# Tuning a minibinder against a DUF2268 protease

A phenylalanine sits among leucines, a valine and an alanine on one helix of the target, a DUF2268 domain-containing putative Zn-dependent protease from Pseudomonadota. This greasy stretch and its charged and aromatic surroundings form the site for a 67-residue minibinder. All structures and binding outcomes here are computed, not measured.

Target sequence: MHEVHHCLRMAGPGYGWTLGEALVSEGLAGQFVAHLLGSAAEPWERAFSLEALQTAPVPMGELEARYYDHSAWFFGTGDKPRWLGYALGYQMVGRWLASVGEPGVEAWLNVSAQEVMAAGLKEGLLSW

Starting binder: NSSSSSSSSEELARRIERLRRSLREALEEIRAESEGESPDGEEQRAEARSAVASFGMREFQEILASQ

Predicted complex (target, then binder):
Amino acid sequence: MHEVHHCLRMAGPGYGWTLGEALVSEGLAGQFVAHLLGSAAEPWERAFSLEALQTAPVPMGELEARYYDHSAWFFGTGDKPRWLGYALGYQMVGRWLASVGEPGVEAWLNVSAQEVMAAGLKEGLLSW
Amino acid sequence: NSSSSSSSSEELARRIERLRRSLREALEEIRAESEGESPDGEEQRAEARSAVASFGMREFQEILASQ
Repeated sequence: MHEVHHCLRMAGPGYGWTLGEALVSEGLAGQFVAHLLGSAAEPWERAFSLEALQTAPVPMGELEARYYDHSAWFFGTGDKPRWLGYALGYQMVGRWLASVGEPGVEAWLNVSAQEVMAAGLKEGLLSW
Repeated sequence: NSSSSSSSSEELARRIERLRRSLREALEEIRAESEGESPDGEEQRAEARSAVASFGMREFQEILASQ
């Protein structure tokens, strides 16, 4: 369904098919627009506060899945809260940006999903 | 009587500002189309915004590469 995003991401670093890579890809896109426009996060990006996400960290093992229910993670059609994937990805990228300082927008184009997820783990958004 | 080195910086700023304006307009149109009444409208808006954001990242990269 998101083939256009996969194709664009395939041209850049950190491409893949896992849930973790999808979350990071969406988070990078959301943070980029917010930073470039100086705009507030979209409702789905701010559906959960950082603190709320930290109360129910997502296990790293789920992020390794190559087959996952995209609609459940992003739209809430299963056991996941609606918008969870967008909000989690947005916050993980935000925590990564805060951790590396301000290298500029270029860092977003080259960061690996693994580096962003490591920041998520350190910030209690993900669990071992 | 200042040097003209700021002219290329101003050109870059103008290209970035045009990109910002184009992205803002596209996002506002998406928001208006899916305003309020349908839960599926918000899902379509989120997907459309993600596509627009990814396109914008590529455009920004091209602007930087052309400096």

The binder has two helices. The first meets target Val33, Leu36 and Leu37, while the second runs from target Arg82 and Trp83, past Glu26, to Phe32 and Leu109. Each variant is built on the baseline, the best design so far, and compared with it. Mutations always refer to the binder.

## R20A

Per the model, binding after R20A moves sharply downward from the baseline. Binder Arg20, on the first helix, lies against target Leu36 and Leu37 and hydrogen-bonds to the Leu36 backbone. Arginine suits such a spot because it pairs a long hydrocarbon stem with a hydrogen-donating tip. Alanine offers neither, which may be why the variant cannot be placed reliably on the target. Arg20 stays.

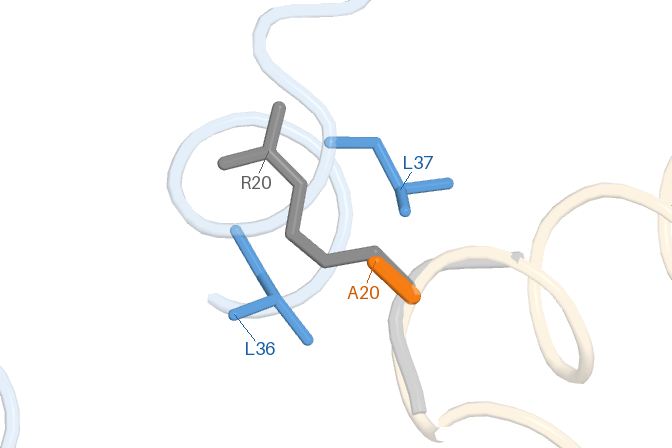
R20A near target Leu36 and Leu37, with the variant laid onto the earlier pose, the old side chain gray, the new one orange and target residues blue. The close-ups each come from a single predicted structure, whose polar contacts are dashed; some don't hold up in repeat predictions, and the text doesn't count them.

## M57F

What M57F produces is much tighter predicted binding. Binder Met57, on the second helix, touches target Leu28, Phe32 and Leu109. Phenylalanine keeps the first two and trades Leu109 for Trp108, and its flat, rigid ring probably fits this aromatic patch better than a flexible methionine does.

The whole binder shifts as well. Its Phe60 moves from target Val105 to Trp108, Gln61 hydrogen-bonds to the Trp108 backbone, and Leu64 reaches Leu109, while the salt bridge from binder Arg31 to target Glu42 is lost. This variant becomes the baseline.

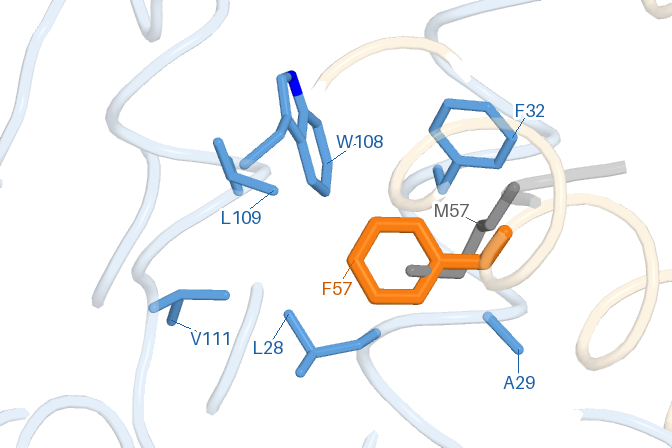
M57F among target Leu28, Phe32, Trp108 and Leu109.

## S54D

Against the target, S54D makes for a far worse binder in the prediction. Binder Ser54, on the second helix, only grazes target Ala29, and aspartate adds just a glancing contact with Ser25. It also brings a negative charge near target Glu26, so repulsion is a plausible cause. The mutation is dropped.

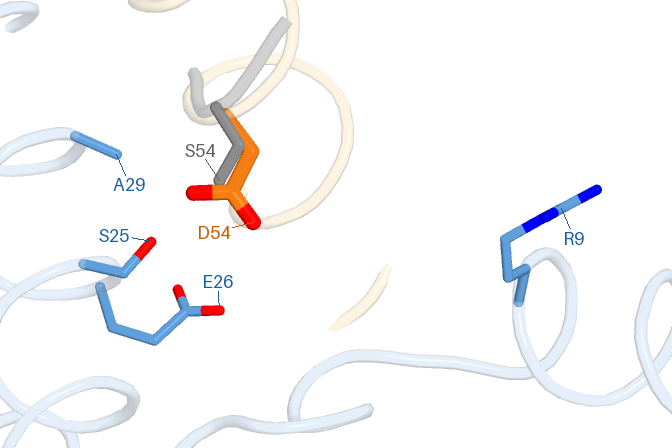
S54D beside target Ser25, Glu26 and Ala29.

## L23V, R45M and S54H

L23V, R45M and S54H together give a better predicted binder. Where Ser54 hardly reaches the target, histidine lies against Pro13, Tyr15, Ser25, Glu26 and Ala29 and hydrogen-bonds to Glu26. Unlike aspartate, its ring can both fill space and donate a hydrogen bond to an acid.

Binder Val23, on the first helix, settles on target Leu36, which leucine only brushes. Met45, on the second, keeps arginine's contact with target Trp44 without the charge. Elsewhere, binder Ala46 gains target Trp83 and binder Leu27 loses Val33. His54 shows the largest change in contacts, but the gain belongs to the trio, and all three enter the baseline.

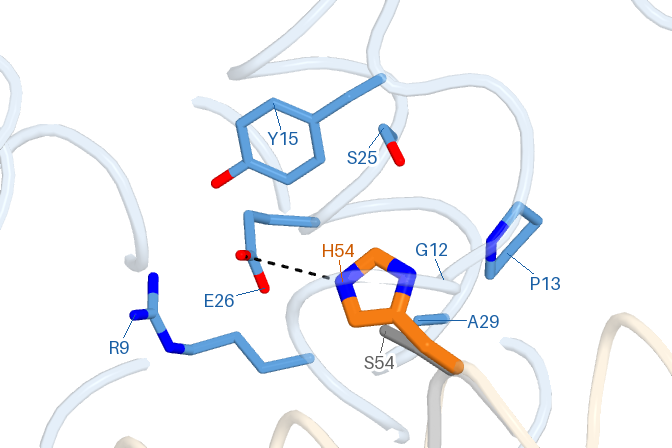
S54H with target Pro13, Tyr15, Ser25, Glu26 and Ala29.

## S2L, R49Y and L64V

With S2L, R49Y and L64V, modelled binding moves neither clearly up nor down. Binder Arg49, on the second helix, touches target Trp44 and forms a salt bridge with target Glu42. Tyrosine gives up the bridge but touches both residues and adds Val33 and Glu45, perhaps an even trade.

Binder Val64 meets target Val105 and Leu109 as leucine does, and position 2 has no lasting contact either way. Binder Phe60 and Gln61 slip from Trp108 toward Leu109 at no evident net cost. The baseline is unchanged.

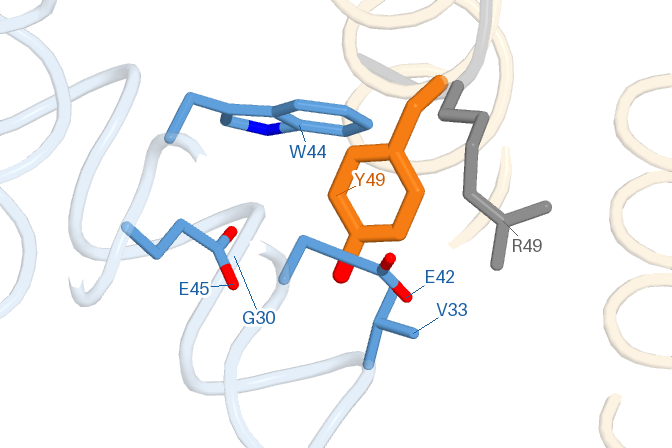
R49Y near target Val33, Glu42, Trp44 and Glu45.

## V23I, A51I and A53V

What V23I, A51I and A53V produce is much weaker predicted binding. All three enlarge a side chain, yet two lose contact. Binder Ile23 only skims target Val33, Leu36 and Leu37, where valine rests on Leu36, and Ile51 loosens alanine's contact with target Leu8. Val53 adds target Val33 to alanine's contact with Ala29.

Extra branched bulk may keep the helices from seating closely, though no single mutation can be blamed. None is kept.

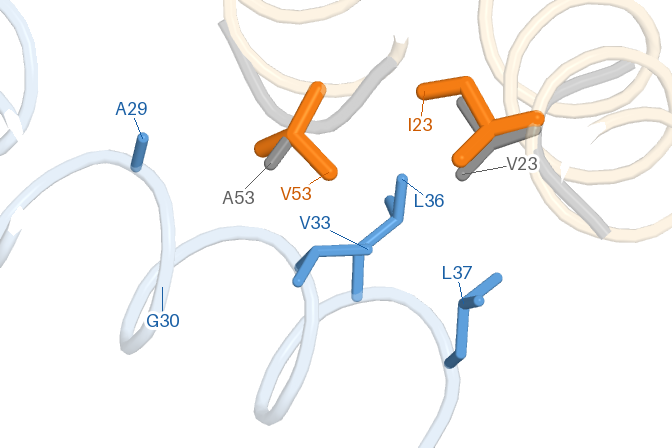
A53V and V23I facing target Ala29, Val33, Leu36 and Leu37.

## A53Q

A53Q makes for a far worse binder, according to the model. Binder Gln53 retains target Ala29, reaches Val33 and hydrogen-bonds to Glu45. Earlier along the same helix, however, binder Met45 loses target Trp44, and Ala46 loses Trp83 and Tyr86.

A longer side chain at this close approach seems to disturb the neighboring packing, so a new hydrogen bond need not be a net gain. Ala53 stays.

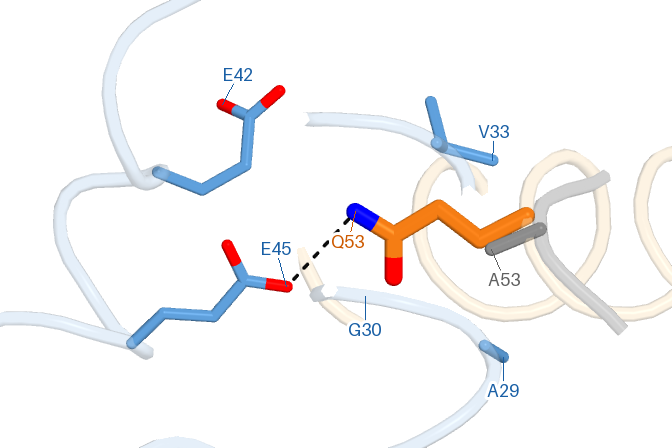
A53Q near target Ala29, Val33 and Glu45.

## A53S, R58Q and F60W

A53S, R58Q and F60W: a far worse predicted binder. Binder Ser53 touches target Ala29 and Val33, bringing a hydroxyl to a nonpolar surface. Gln58 loses arginine's hydrogen bond to the target Ala11 backbone. Trp60 keeps target Phe32 and Trp108 and adds Val105, while binder Gln61 exchanges its bond to Trp108 for contact with Leu109.

The result fits a preference for alanine at 53, but crowding by the larger ring at 60 could also contribute. The set is discarded.

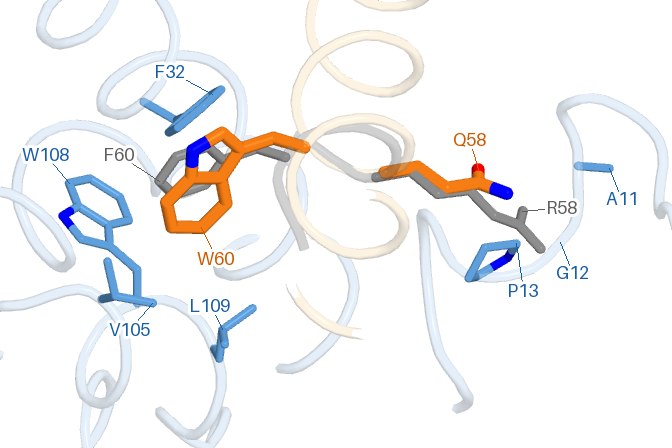
F60W and R58Q with target Ala11, Phe32, Val105 and Trp108.

## R24K, E43R and R58K

Per the model, binding after R24K, E43R and R58K stays about level. Binder Glu43, early in the second helix, touches target Phe75 and forms a salt bridge with Arg82. Arginine keeps Phe75 and hydrogen-bonds to Ser71 instead, while the backbone of binder Pro39 picks up Arg82. Lys24 touches target Leu37 as arginine does.

Lys58 loses the bond to target Ala11, and binder Arg20 loses its bond to Leu36. Neither bond seems essential, so Arg20 probably offers more than that one link. The baseline stands.

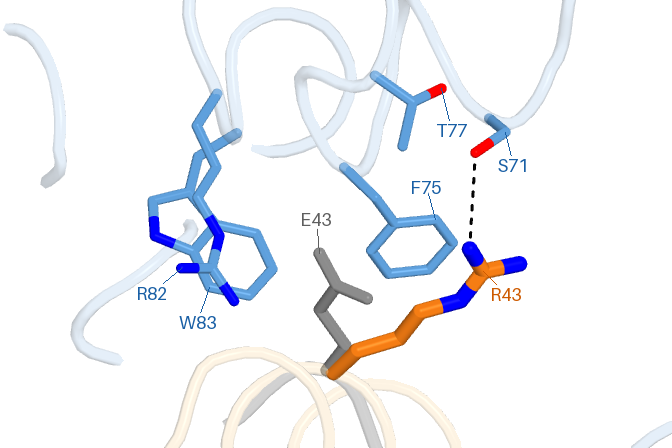
E43R near target Ser71, Phe75 and Arg82.

## E42D

What E42D produces is weaker modelled binding. Binder Glu42, near the start of the second helix, rests on target Trp83 and forms a salt bridge with Arg82. Aspartate keeps the charge and the Trp83 contact but loses the bridge, presumably because it is one carbon shorter.

Farther away, binder Gln61 loses its bond to target Trp108, and new contacts with target Met10, Val105 and Leu109 do not compensate. Glu42 stays.

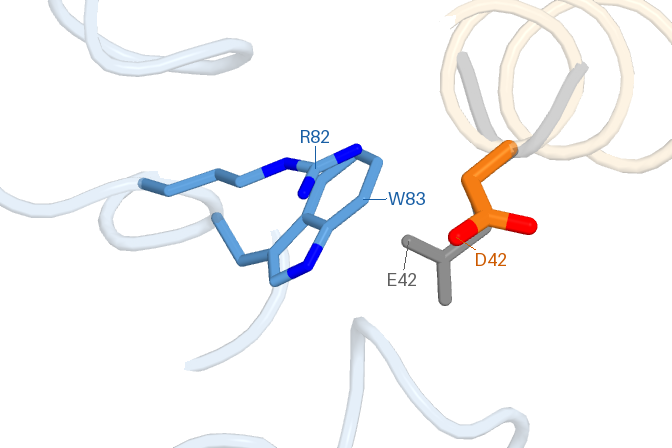
E42D beside target Arg82 and Trp83.

## E10R, F57M and F60Y

In the prediction, E10R, F57M and F60Y make for a worse binder. Binder Met57 touches target Leu28, Ala29, Phe32 and Leu109, and Tyr60 touches Phe32, Leu36, Val105 and Leu109. Both lose Trp108, which the two phenylalanines share. Position 10 stays clear of the target.

The pose shifts, restoring the salt bridge from binder Arg31 but breaking the hydrogen bonds from His54 to target Glu26 and from Gln61 to Trp108. Since M57F helps on its own, reversing it is the likeliest cause. None of these mutations is kept.

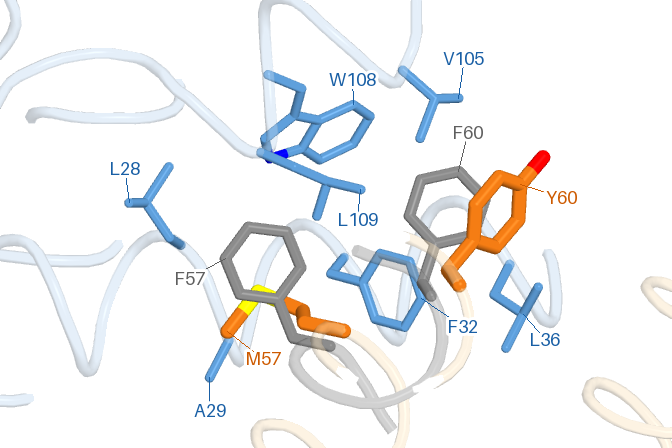
F57M and F60Y among target Leu28, Phe32, Trp108 and Leu109.

## R24D, E43A and E47N

R24D, E43A and E47N: a worse binder in the model. Binder Asp24 still touches target Leu37, and Ala43 and Asn47 still touch Phe75, but the bridge from position 43 to target Arg82 disappears. So do the bond from binder Arg20 to Leu36 and the contact between binder Ala46 and Tyr86.

The variant with R24K, E43R and R58K tolerates those same losses, so they do not explain the drop by themselves. Shorter side chains may cover the target less well, or the replacement bonds seen there may matter. The baseline holds.

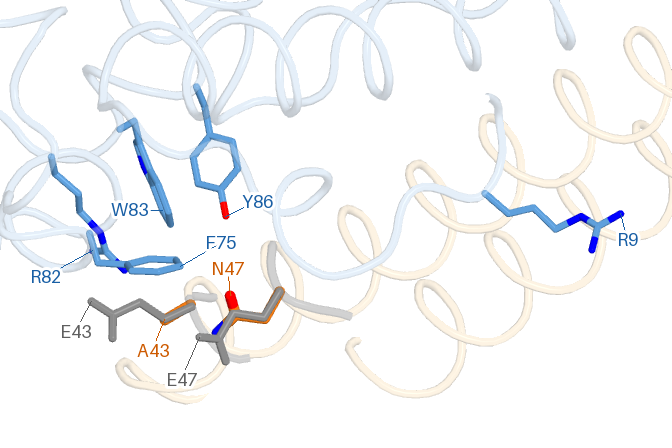
E43A and E47N near target Phe75, Arg82 and Tyr86.

## E42N, A51V and G56V

After E42N, A51V and G56V, predicted binding moves steeply downward. Asparagine removes the charge that pairs binder Glu42 with target Arg82. The valines add bulk to the second helix where Ala51 meets target Leu8 and Gly56 brushes Phe32. Either change could hurt, but the model finds no dependable arrangement in which to check contacts. The variant is set aside.

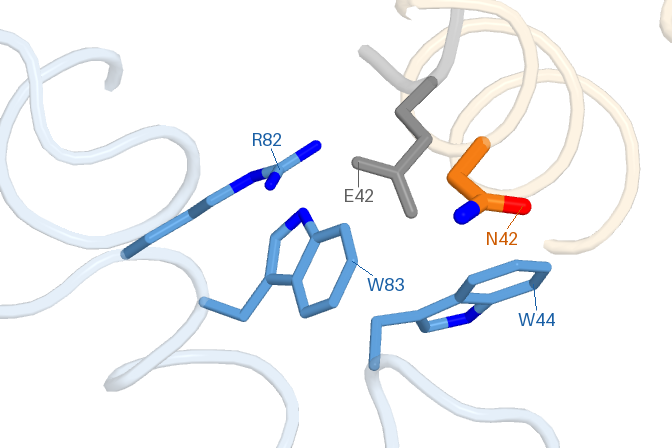
E42N with target Trp44, Arg82 and Trp83.

## R20W

What R20W produces is far weaker predicted binding. Tryptophan replaces the arginine that rests on target Leu36 and bonds to its backbone, and the binder's placement becomes uncertain. Since a large ring fares poorly just as alanine does, size alone seems insufficient. Arginine's flexible reach or positive charge may be what counts, and it remains.

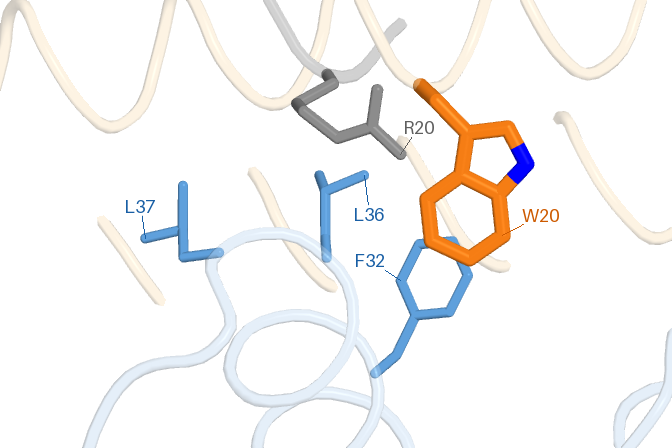
R20W near target Phe32, Leu36 and Leu37.

## R20D, F55Y and R58Q

Against the target, R20D, F55Y and R58Q make for a far worse predicted binder, with no trustworthy docked structure. Binder Asp20 is short, negative and unable to donate arginine's hydrogen bond to target Leu36. Gln58 removes the arginine that reaches target Ala11, while Phe55 has no regular contact to lose. The other replacements of Arg20 make that position the main suspect. All three mutations are dropped.

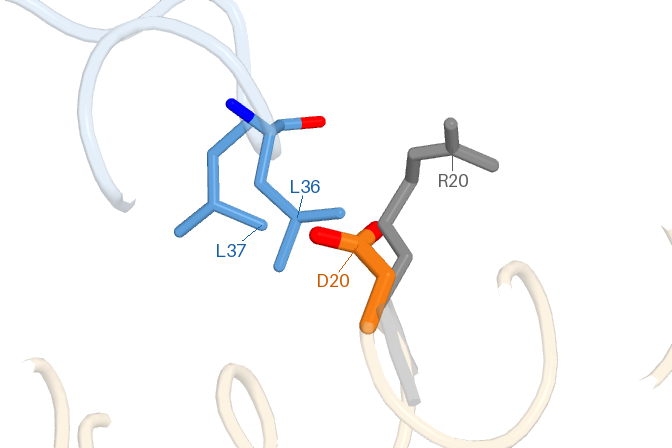
R20D near target Leu36 and Leu37, with the variant laid onto the earlier pose.

## E47R

E47R: essentially no change in predicted binding. At this second-helix position, glutamate and arginine both lie against target Phe75, although binder Ala46 loses target Tyr86 in the variant. The contact probably uses the hydrocarbon stem they share, leaving charge unimportant. The baseline keeps Glu47.

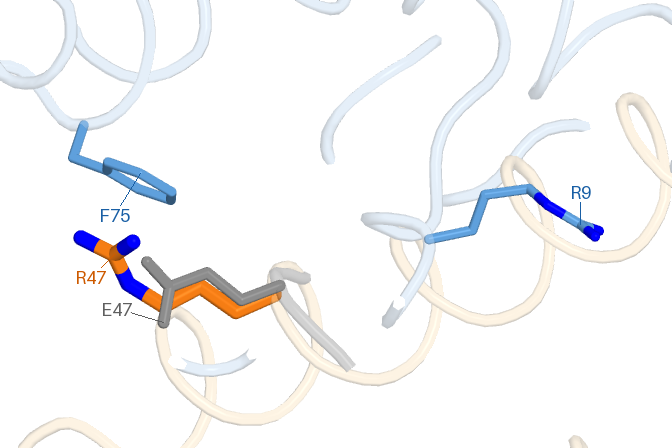
E47R beside target Arg9 and Phe75.

## I30V

Per the model, I30V moves binding neither up nor down to any clear degree. Neither isoleucine nor valine at this first-helix position makes a persistent contact with the target, so removing one carbon has little to disturb. Ile30 stays.

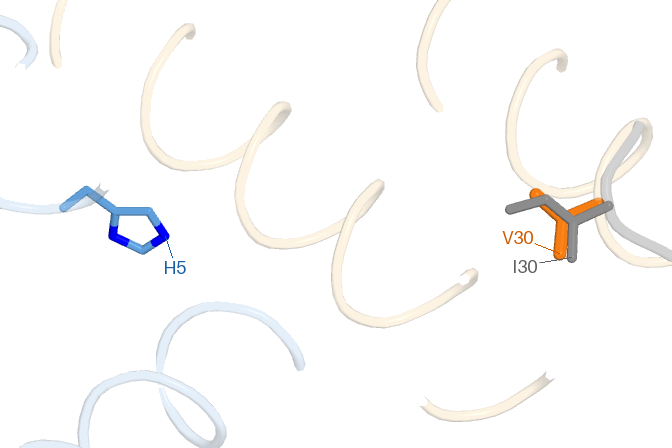
I30V with target His5.

## What the predictions favor

The best design carries L23V, R45M, S54H and M57F. It is predicted to bind far better than the starting binder, and its interface is modelled with confidence.

Final binder: NSSSSSSSSEELARRIERLRRSVREALEEIRAESEGESPDGEEQMAEARSAVAHFGFREFQEILASQ

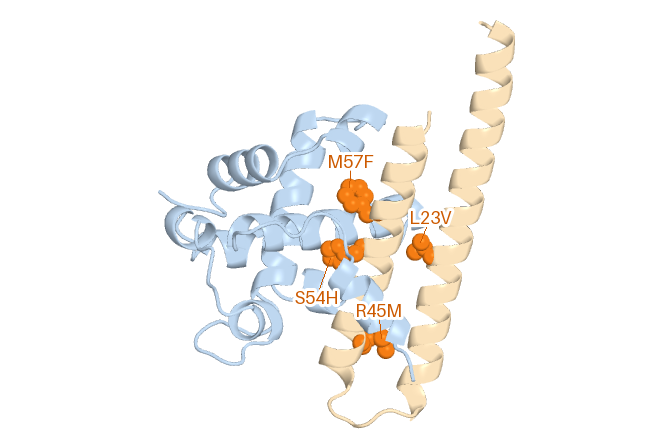
The final complex, with the target pale blue, the binder pale orange and the side chains that differ from the start as orange spheres.

The predictions favor phenylalanine at binder position 57, against target Leu28, Phe32 and Trp108, with Phe60 alongside. They favor arginine at 20, over target Leu36, and glutamate at 42, long enough to reach target Arg82. Histidine at 54 appears to suit target Glu26 and its neighbors, though its benefit is seen only together with Val23 and Met45.

Binder positions 43, 47 and 49 seem to accept other long or large side chains, and positions 2 and 30 appear to matter little. The changes to avoid are replacing Arg20, shortening Glu42, placing an acid at 54 and adding bulk at Ala53, which faces target Ala29. Ala51 is also best left small, although that evidence comes only from combined mutations.